# Side-chain changes in a minibinder against an Actinomycetes lectin

The target was a lectin from Actinomycetes.

Target sequence: ATGQISGLGGKCVDVAAGGTANGTAVQLYDCNGTAAQQWSVGGDGTIRALGKCLDVASGGTANGTQVQLWDCNGSAAQQWATPAARDIVNPQADKCLDVTGGSAVNGARLQIWTCTGAANQKWTVTR

Starting binder sequence: DDLVDRFVSFELLMRFARYAIARSGSLMTKAEFRAFLVRYFGMDVTDAELDELYRRYRERFGQ

The two are predicted to dock like this:
Amino acid sequence: ATGQISGLGGKCVDVAAGGTANGTAVQLYDCNGTAAQQWSVGGDGTIRALGKCLDVASGGTANGTQVQLWDCNGSAAQQWATPAARDIVNPQADKCLDVTGGSAVNGARLQIWTCTGAANQKWTVTR
Amino acid sequence: DDLVDRFVSFELLMRFARYAIARSGSLMTKAEFRAFLVRYFGMDVTDAELDELYRRYRERFGQ
Repeated sequence: ATGQISGLGGKCVDVAAGGTANGTAVQLYDCNGTAAQQWSVGGDGTIRALGKCLDVASGGTANGTQVQLWDCNGSAAQQWATPAARDIVNPQADKCLDVTGGSAVNGARLQIWTCTGAANQKWTVTR
Repeated sequence: DDLVDRFVSFELLMRFARYAIARSGSLMTKAEFRAFLVRYFGMDVTDAELDELYRRYRERFGQ
């Protein structure tokens, strides 16, 4: 199933400018119904948009590691758990998808960060 | 097979468990494994279900 992932401020997970190059920023942005905001949560642990995967940059595990769009490659950087508590967790790092700075501004980058339970780490996967 | 069908593919479960072993350096205890199921899969299993899943986990990674 494919649909939007919404979070802080009622905004959506968004591939910046609808870009498809490896390393394209993934950000929080006003929900707009475009393909850049259509995510498929796979039974294989991936979260996909625009034919690519949600990816932790360079396979990093530190707080603040940026999240990006990257060719699906089967790596641990592209594995996500979506438990019922509305966290989205990278199991390799044991860290949560997080809106940098905790503020719902358009263009705020997504990162991984120690799971806090705060609103900037809570997501609703529609579908 | 009922457990696998009901909650999550066994292979995804074992993949995430492998990451947990890599971080900690040891196999999870049964109590830790129950917490792991909740944390990553939202799985609130019965004691019998836990026993069976833990047995399979130990077969895959333990001696």

All structures were modeled, and every effect on binding is a prediction drawn from them rather than a measurement.

## Binder helices 2 and 3

Relative to the starting design, the first incumbent, binder mutations Leu12 to Phe and Arg39 to Lys made the predicted interaction much weaker. Leu12 had grazed target Gly43, Asp44, Gly45 and Gln79, while Arg39 had formed a salt bridge with target Asp94. The variant had no reliable bound structure, so crowding by the larger ring was only a possibility.

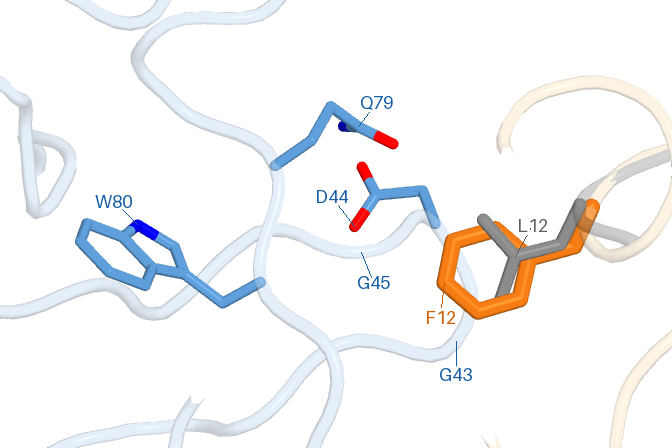
Binder Leu12 to Phe near target Gly43, Asp44, Gly45 and Gln79, with the old side chain gray, the new one orange and target residues blue. In every panel, a dashed line is a polar contact in that particular model; only those that persist from model to model count as bonds in the text.

In summary, Arg23 to Ser with Arg39 to Lys was a large predicted setback. Binder Arg23 had hydrogen-bonded to the backbone of target Pro91 and rested against Asp94. Serine was probably too short to do the same, although no dependable complex emerged to show this.

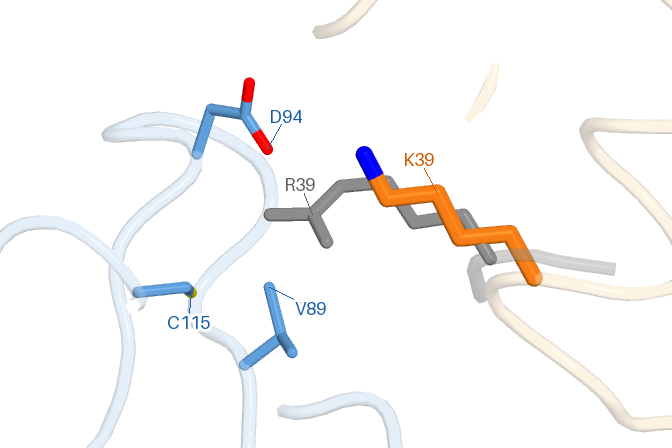
Binder Arg39 to Lys near target Val89, Asp94 and Cys115.

Judged against the incumbent, Tyr19 to Ile with Arg39 to Lys conferred improved predicted binding, and both were carried forward. Ile19 kept the tyrosine's packing against target Ala76, Gln79, Pro91 and Gln92, and Lys39 kept the salt bridge, while binder Arg15 lost its hydrogen bond to target Gln79. These contacts did not explain the gain. The tolerance of Lys39 did suggest that Phe12 and Ser23 had caused the earlier losses.

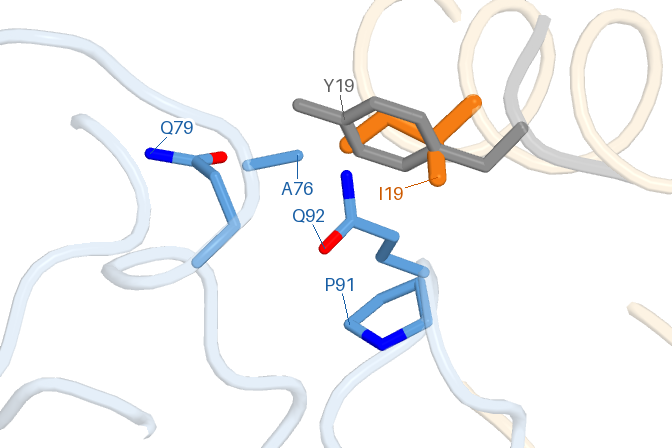
Binder Tyr19 to Ile near target Ala76, Gln79, Pro91 and Gln92.

Arg15 to Met with Gly42 to Ala was flagged as probably much looser than the incumbent. Binder Arg15 had hydrogen-bonded to the backbone of target Asp44 and lain against Asp44 and Gln79, and Gly42, in a binder loop, had skimmed target Pro83 and Ala84. Methionine's side chain cannot donate that bond, but the variant's placement was uncertain and neither mutation was isolated.

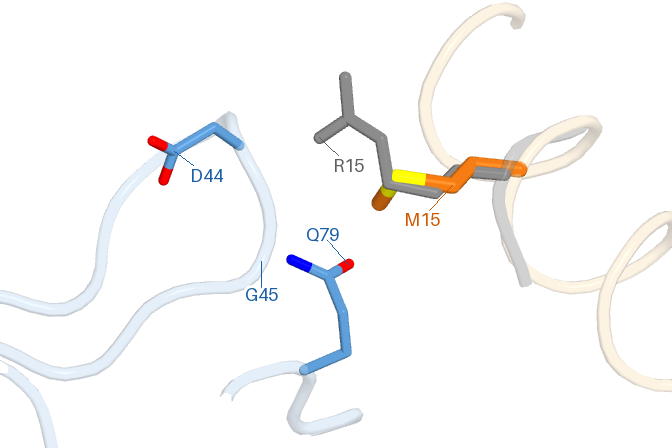
Binder Arg15 to Met near target Asp44, Gly45 and Gln79.

## Target Asp94 and the neighboring loops

If tested, Lys39 to Arg with Glu59 to Ala would be expected to come out about level with the incumbent, which was retained. Arg39 kept the salt bridge to target Asp94 and added a hydrogen bond to its backbone, without evident benefit. Binder position 59, in helix 4, had no persistent target contact before or after.

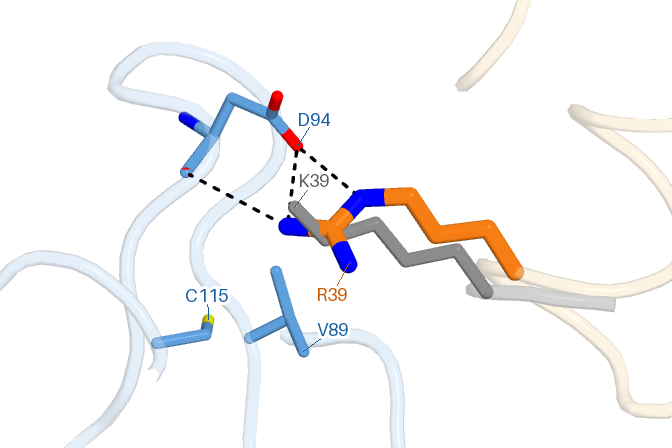
Binder Lys39 to Arg near target Val89, Asp94 and Cys115.

The sequence containing Phe16 to His and Lys39 to Tyr was predicted to bind far more loosely and could not be placed reliably. Binder Phe16 had covered target Gln79, Trp80, Ala81 and Pro91, a surface that may suit the more polar histidine poorly. Tyrosine also lacked the charge that had paired Lys39 with target Asp94.

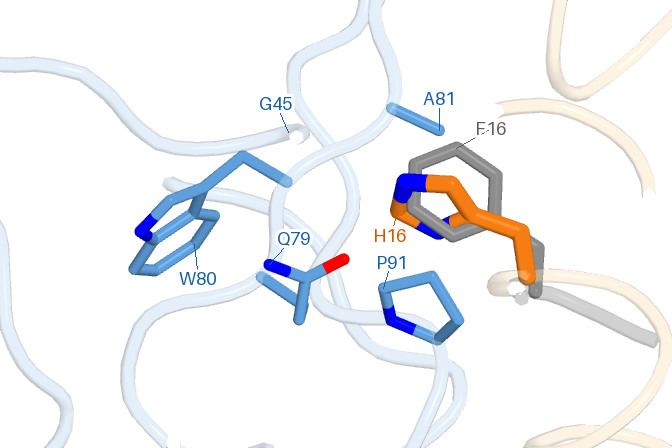
Binder Phe16 to His near target Gln79, Trp80, Ala81 and Pro91.

Relative to the incumbent, Lys39 to Arg with Gly42 to Ile made the modeled interaction much weaker. Yet the salt bridge survived, Ile42 pressed against target Pro83 and Ala84, and binder Leu12 gained contact with target Asp44. Since Arg39 had already been tolerated, suspicion fell on Ile42, whose branched side chain may have strained a loop suited to glycine.

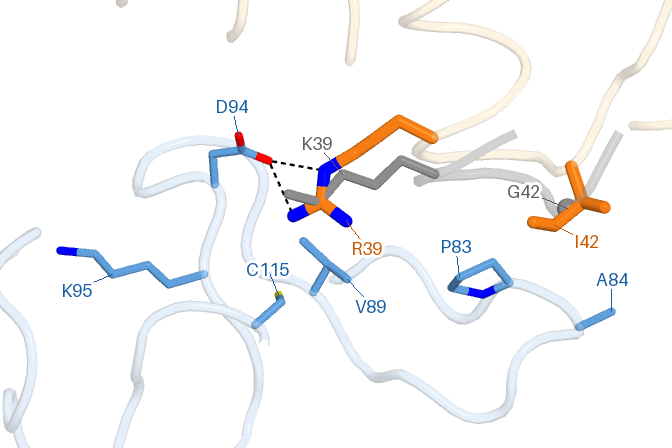
Binder Lys39 to Arg and Gly42 to Ile near target Pro83, Ala84, Val89 and Asp94.

## Binder positions outside the contact surface

Taken together, Leu3 to Phe, Leu13 to Ile and Phe61 to Ile were a predicted improvement, and this variant became the incumbent. These positions, in helices 1, 2 and 4, made no lasting target contact in either design. The hydrophobic exchanges may have adjusted packing between the binder's helices, but none could be credited individually.

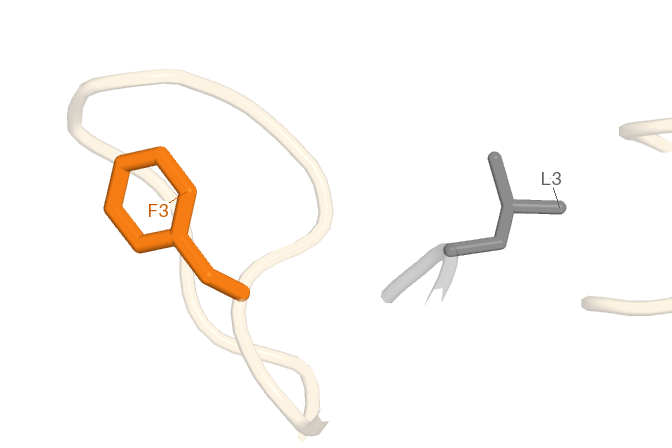
Binder Leu3 to Phe, with the old binder laid onto the new pose and no target residue close enough to draw.

## The surface around target Gln79 and Pro91

Judged against the new incumbent, Arg15 to Leu with Phe16 to Tyr conferred greatly diminished predicted binding. Leu15 still met target Gln79 but lost the hydrogen bond and packing with Asp44. Tyr16 formed hydrogen bonds to target Gln79 and the Trp80 backbone but gave up packing against Gly45 and Trp80, and binder Ile19 lost contact with target Ala76. The new polar bonds apparently could not repay these losses.

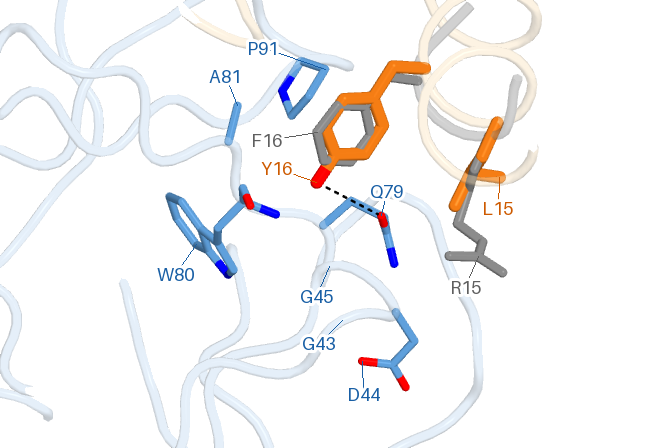
Binder Phe16 to Tyr and Arg15 to Leu near target Asp44, Gly45, Gln79 and Trp80.

Leu12 to Val, Arg15 to Ser and Arg23 to Pro were together flagged as probably far looser than the incumbent, with no trustworthy bound model. The variant shortened a residue bordering target Gly43 through Gly45 and removed the arginines that bonded to the target backbone at Asp44 and Pro91. Proline may also have distorted helix 2.

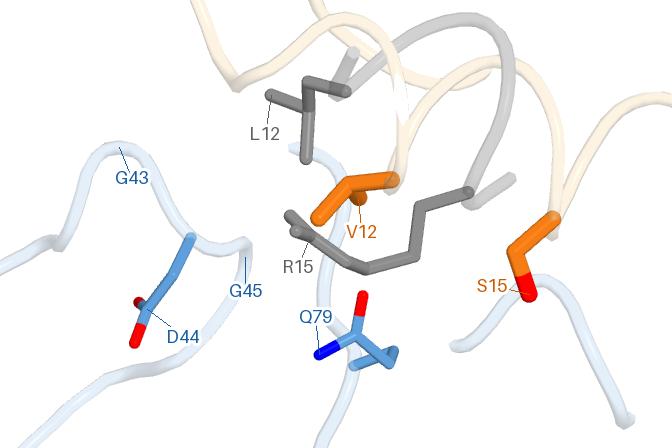
Binder Leu12 to Val and Arg15 to Ser near target Gly43, Asp44, Gly45 and Gln79.

In a test, Arg15 to Tyr with Ile19 to Asn would be expected to finish far behind the incumbent. No clear binding mode was found. Tyrosine removed the positive charge beside target Asp44, and asparagine put a polar amide where isoleucine had fitted against target Ala76 and Pro91, so either could have hurt.

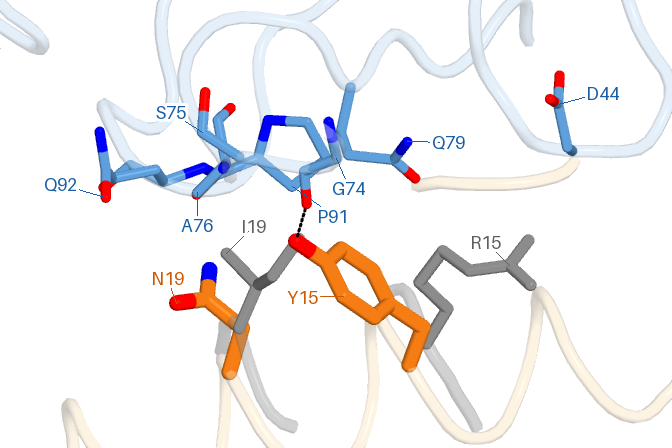
Binder Arg15 to Tyr and Ile19 to Asn near target Asp44, Ala76, Gln79 and Pro91.

The sequence containing Ile19 to Leu, Lys39 to Arg and Phe41 to Tyr was computed to bind much more loosely, and its position on the target was unresolved. Leucine branches farther from the backbone than isoleucine and may have fitted worse between target Ala76 and Pro91. Alternatively, the added hydroxyl may have been unwelcome at binder position 41, which had only brushed target Pro83.

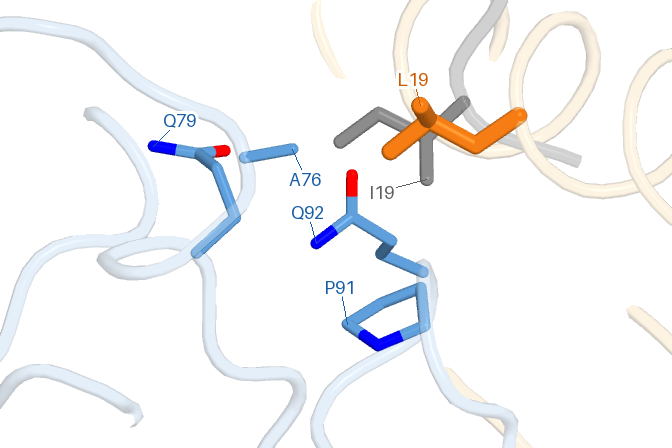
Binder Ile19 to Leu near target Ala76, Gln79, Pro91 and Gln92.

Relative to the incumbent, Phe16 to Leu with Phe41 to Tyr made the predicted interaction far weaker, leaving no credible complex. Leucine lacked the flat ring that had spanned target Gly45, Gln79, Trp80, Ala81 and Pro91. However, Tyr41 was shared with the preceding variant and could have contributed to both losses.

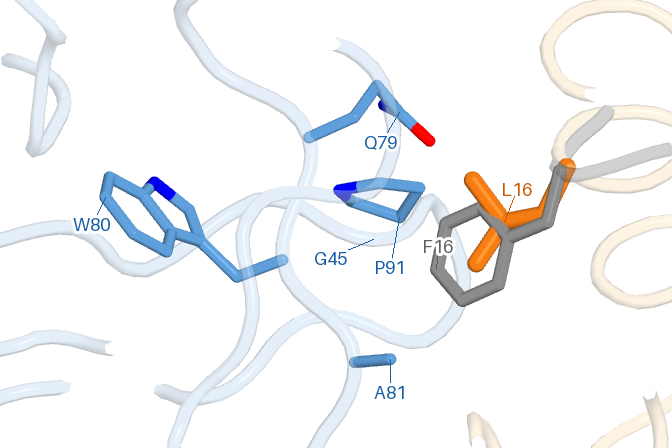
Binder Phe16 to Leu near target Gly45, Gln79, Trp80, Ala81 and Pro91.

Overall, Phe16 to Ala, Arg23 to His and Tyr40 to Lys amounted to a large predicted setback. Binder Tyr40 had lain across target Ala81, Val89 and Pro91 and hydrogen-bonded to Asp94. Removing it along with the Phe16 ring and Arg23 probably stripped much of the contact around target Pro91, although the new geometry was uncertain.

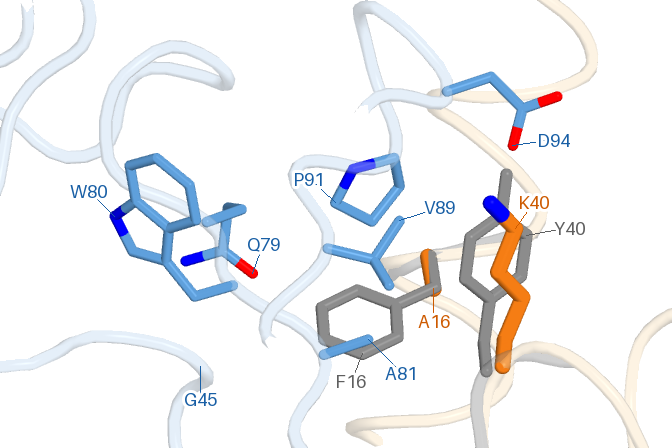
Binder Tyr40 to Lys and Phe16 to Ala, laid onto the earlier design's pose, near target Ala81, Val89, Pro91 and Asp94.

## The salt-bridge site and the interface margins

Judged against the incumbent, Ala20 to Val with Lys39 to Arg conferred improved predicted binding, and both were kept. Arg39 preserved the salt bridge to target Asp94, and binder position 20 had no sustained target contact in either form, so the contacts left the gain unexplained. Valine may have braced helix 2 from within the binder, but it was not tried alone.

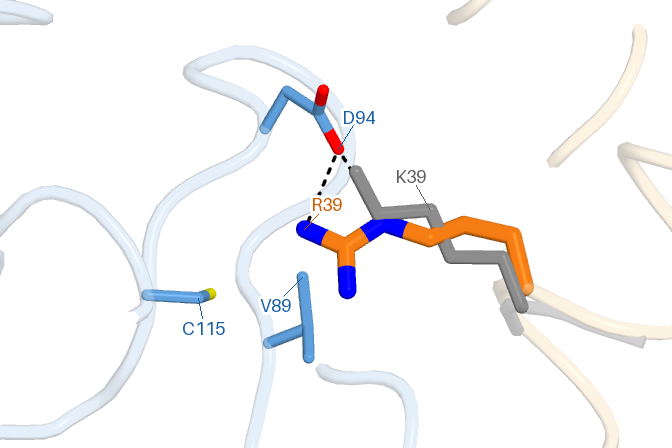
Binder Lys39 to Arg beside target Val89, Asp94 and Cys115.

Val38 to Leu with Arg39 to Tyr was flagged as probably much looser than this incumbent. Binder position 38 lost its faint contact with target Pro83, and Tyr39 leaned on target Val89 instead of pairing with Asp94. As with the earlier Tyr39 variant, the missing salt bridge was a plausible cause.

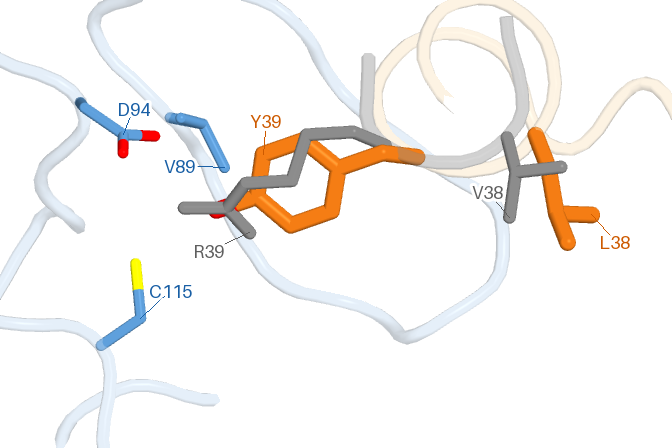
Binder Arg39 to Tyr and Val38 to Leu near target Val89, Asp94 and Cys115.

If tested, Phe3 to Asp with Ser9 to Thr would be expected to run roughly level with the incumbent, and neither was adopted. Binder position 3 still made no stable target contact, and loop position 9 lost only a glancing one with target Gly43. The tolerance of aspartate suggested that Phe3 was not essential.

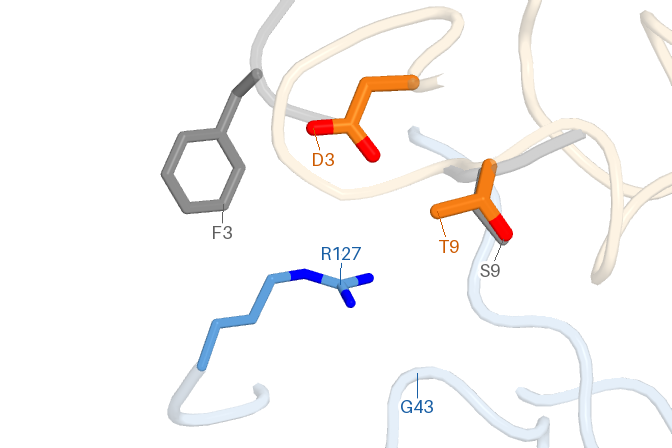
Binder Ser9 to Thr and Phe3 to Asp, with target Gly43 and Arg127.

## The whole interface

The best design was the variant that introduced Val20 and restored Arg39, and it was predicted to bind far better than the start. Its net mutations were Leu3 to Phe, Leu13 to Ile, Tyr19 to Ile, Ala20 to Val and Phe61 to Ile. Its interface was modeled with confidence and included packing of binder Phe7 against target Arg127 and binder Leu12 against target Asp44.

Final binder sequence: DDFVDRFVSFELIMRFARIVIARSGSLMTKAEFRAFLVRYFGMDVTDAELDELYRRYRERIGQ

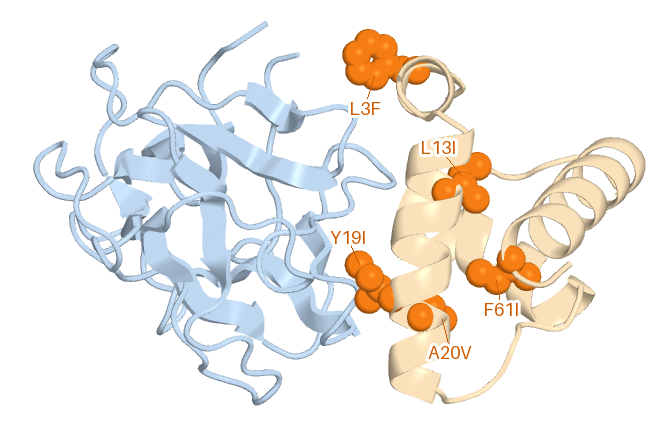
The final complex, with the target pale blue, the binder pale orange and side chains that differ from the start as orange spheres.

The predictions favored a hydrophobic center around target Pro91, made of a phenyl ring at binder position 16, isoleucine at 19 and a tyrosine at 40 that also hydrogen-bonded to target Asp94. Around it, they favored long, positively charged binder side chains: arginines at 15 and 23 to reach the target backbone at Asp44 and Pro91, and arginine or lysine at 39 to pair with target Asp94. Hydrophobic changes outside the contact surface also accompanied gains.

They disfavored variants that replaced binder Arg15, Phe16, Arg23 or Tyr40, put leucine or asparagine at 19, removed the charge at 39, or enlarged the marginal residues at 12, 41 and 42. Because mutations always came in combination, these preferences for individual positions remained inferences.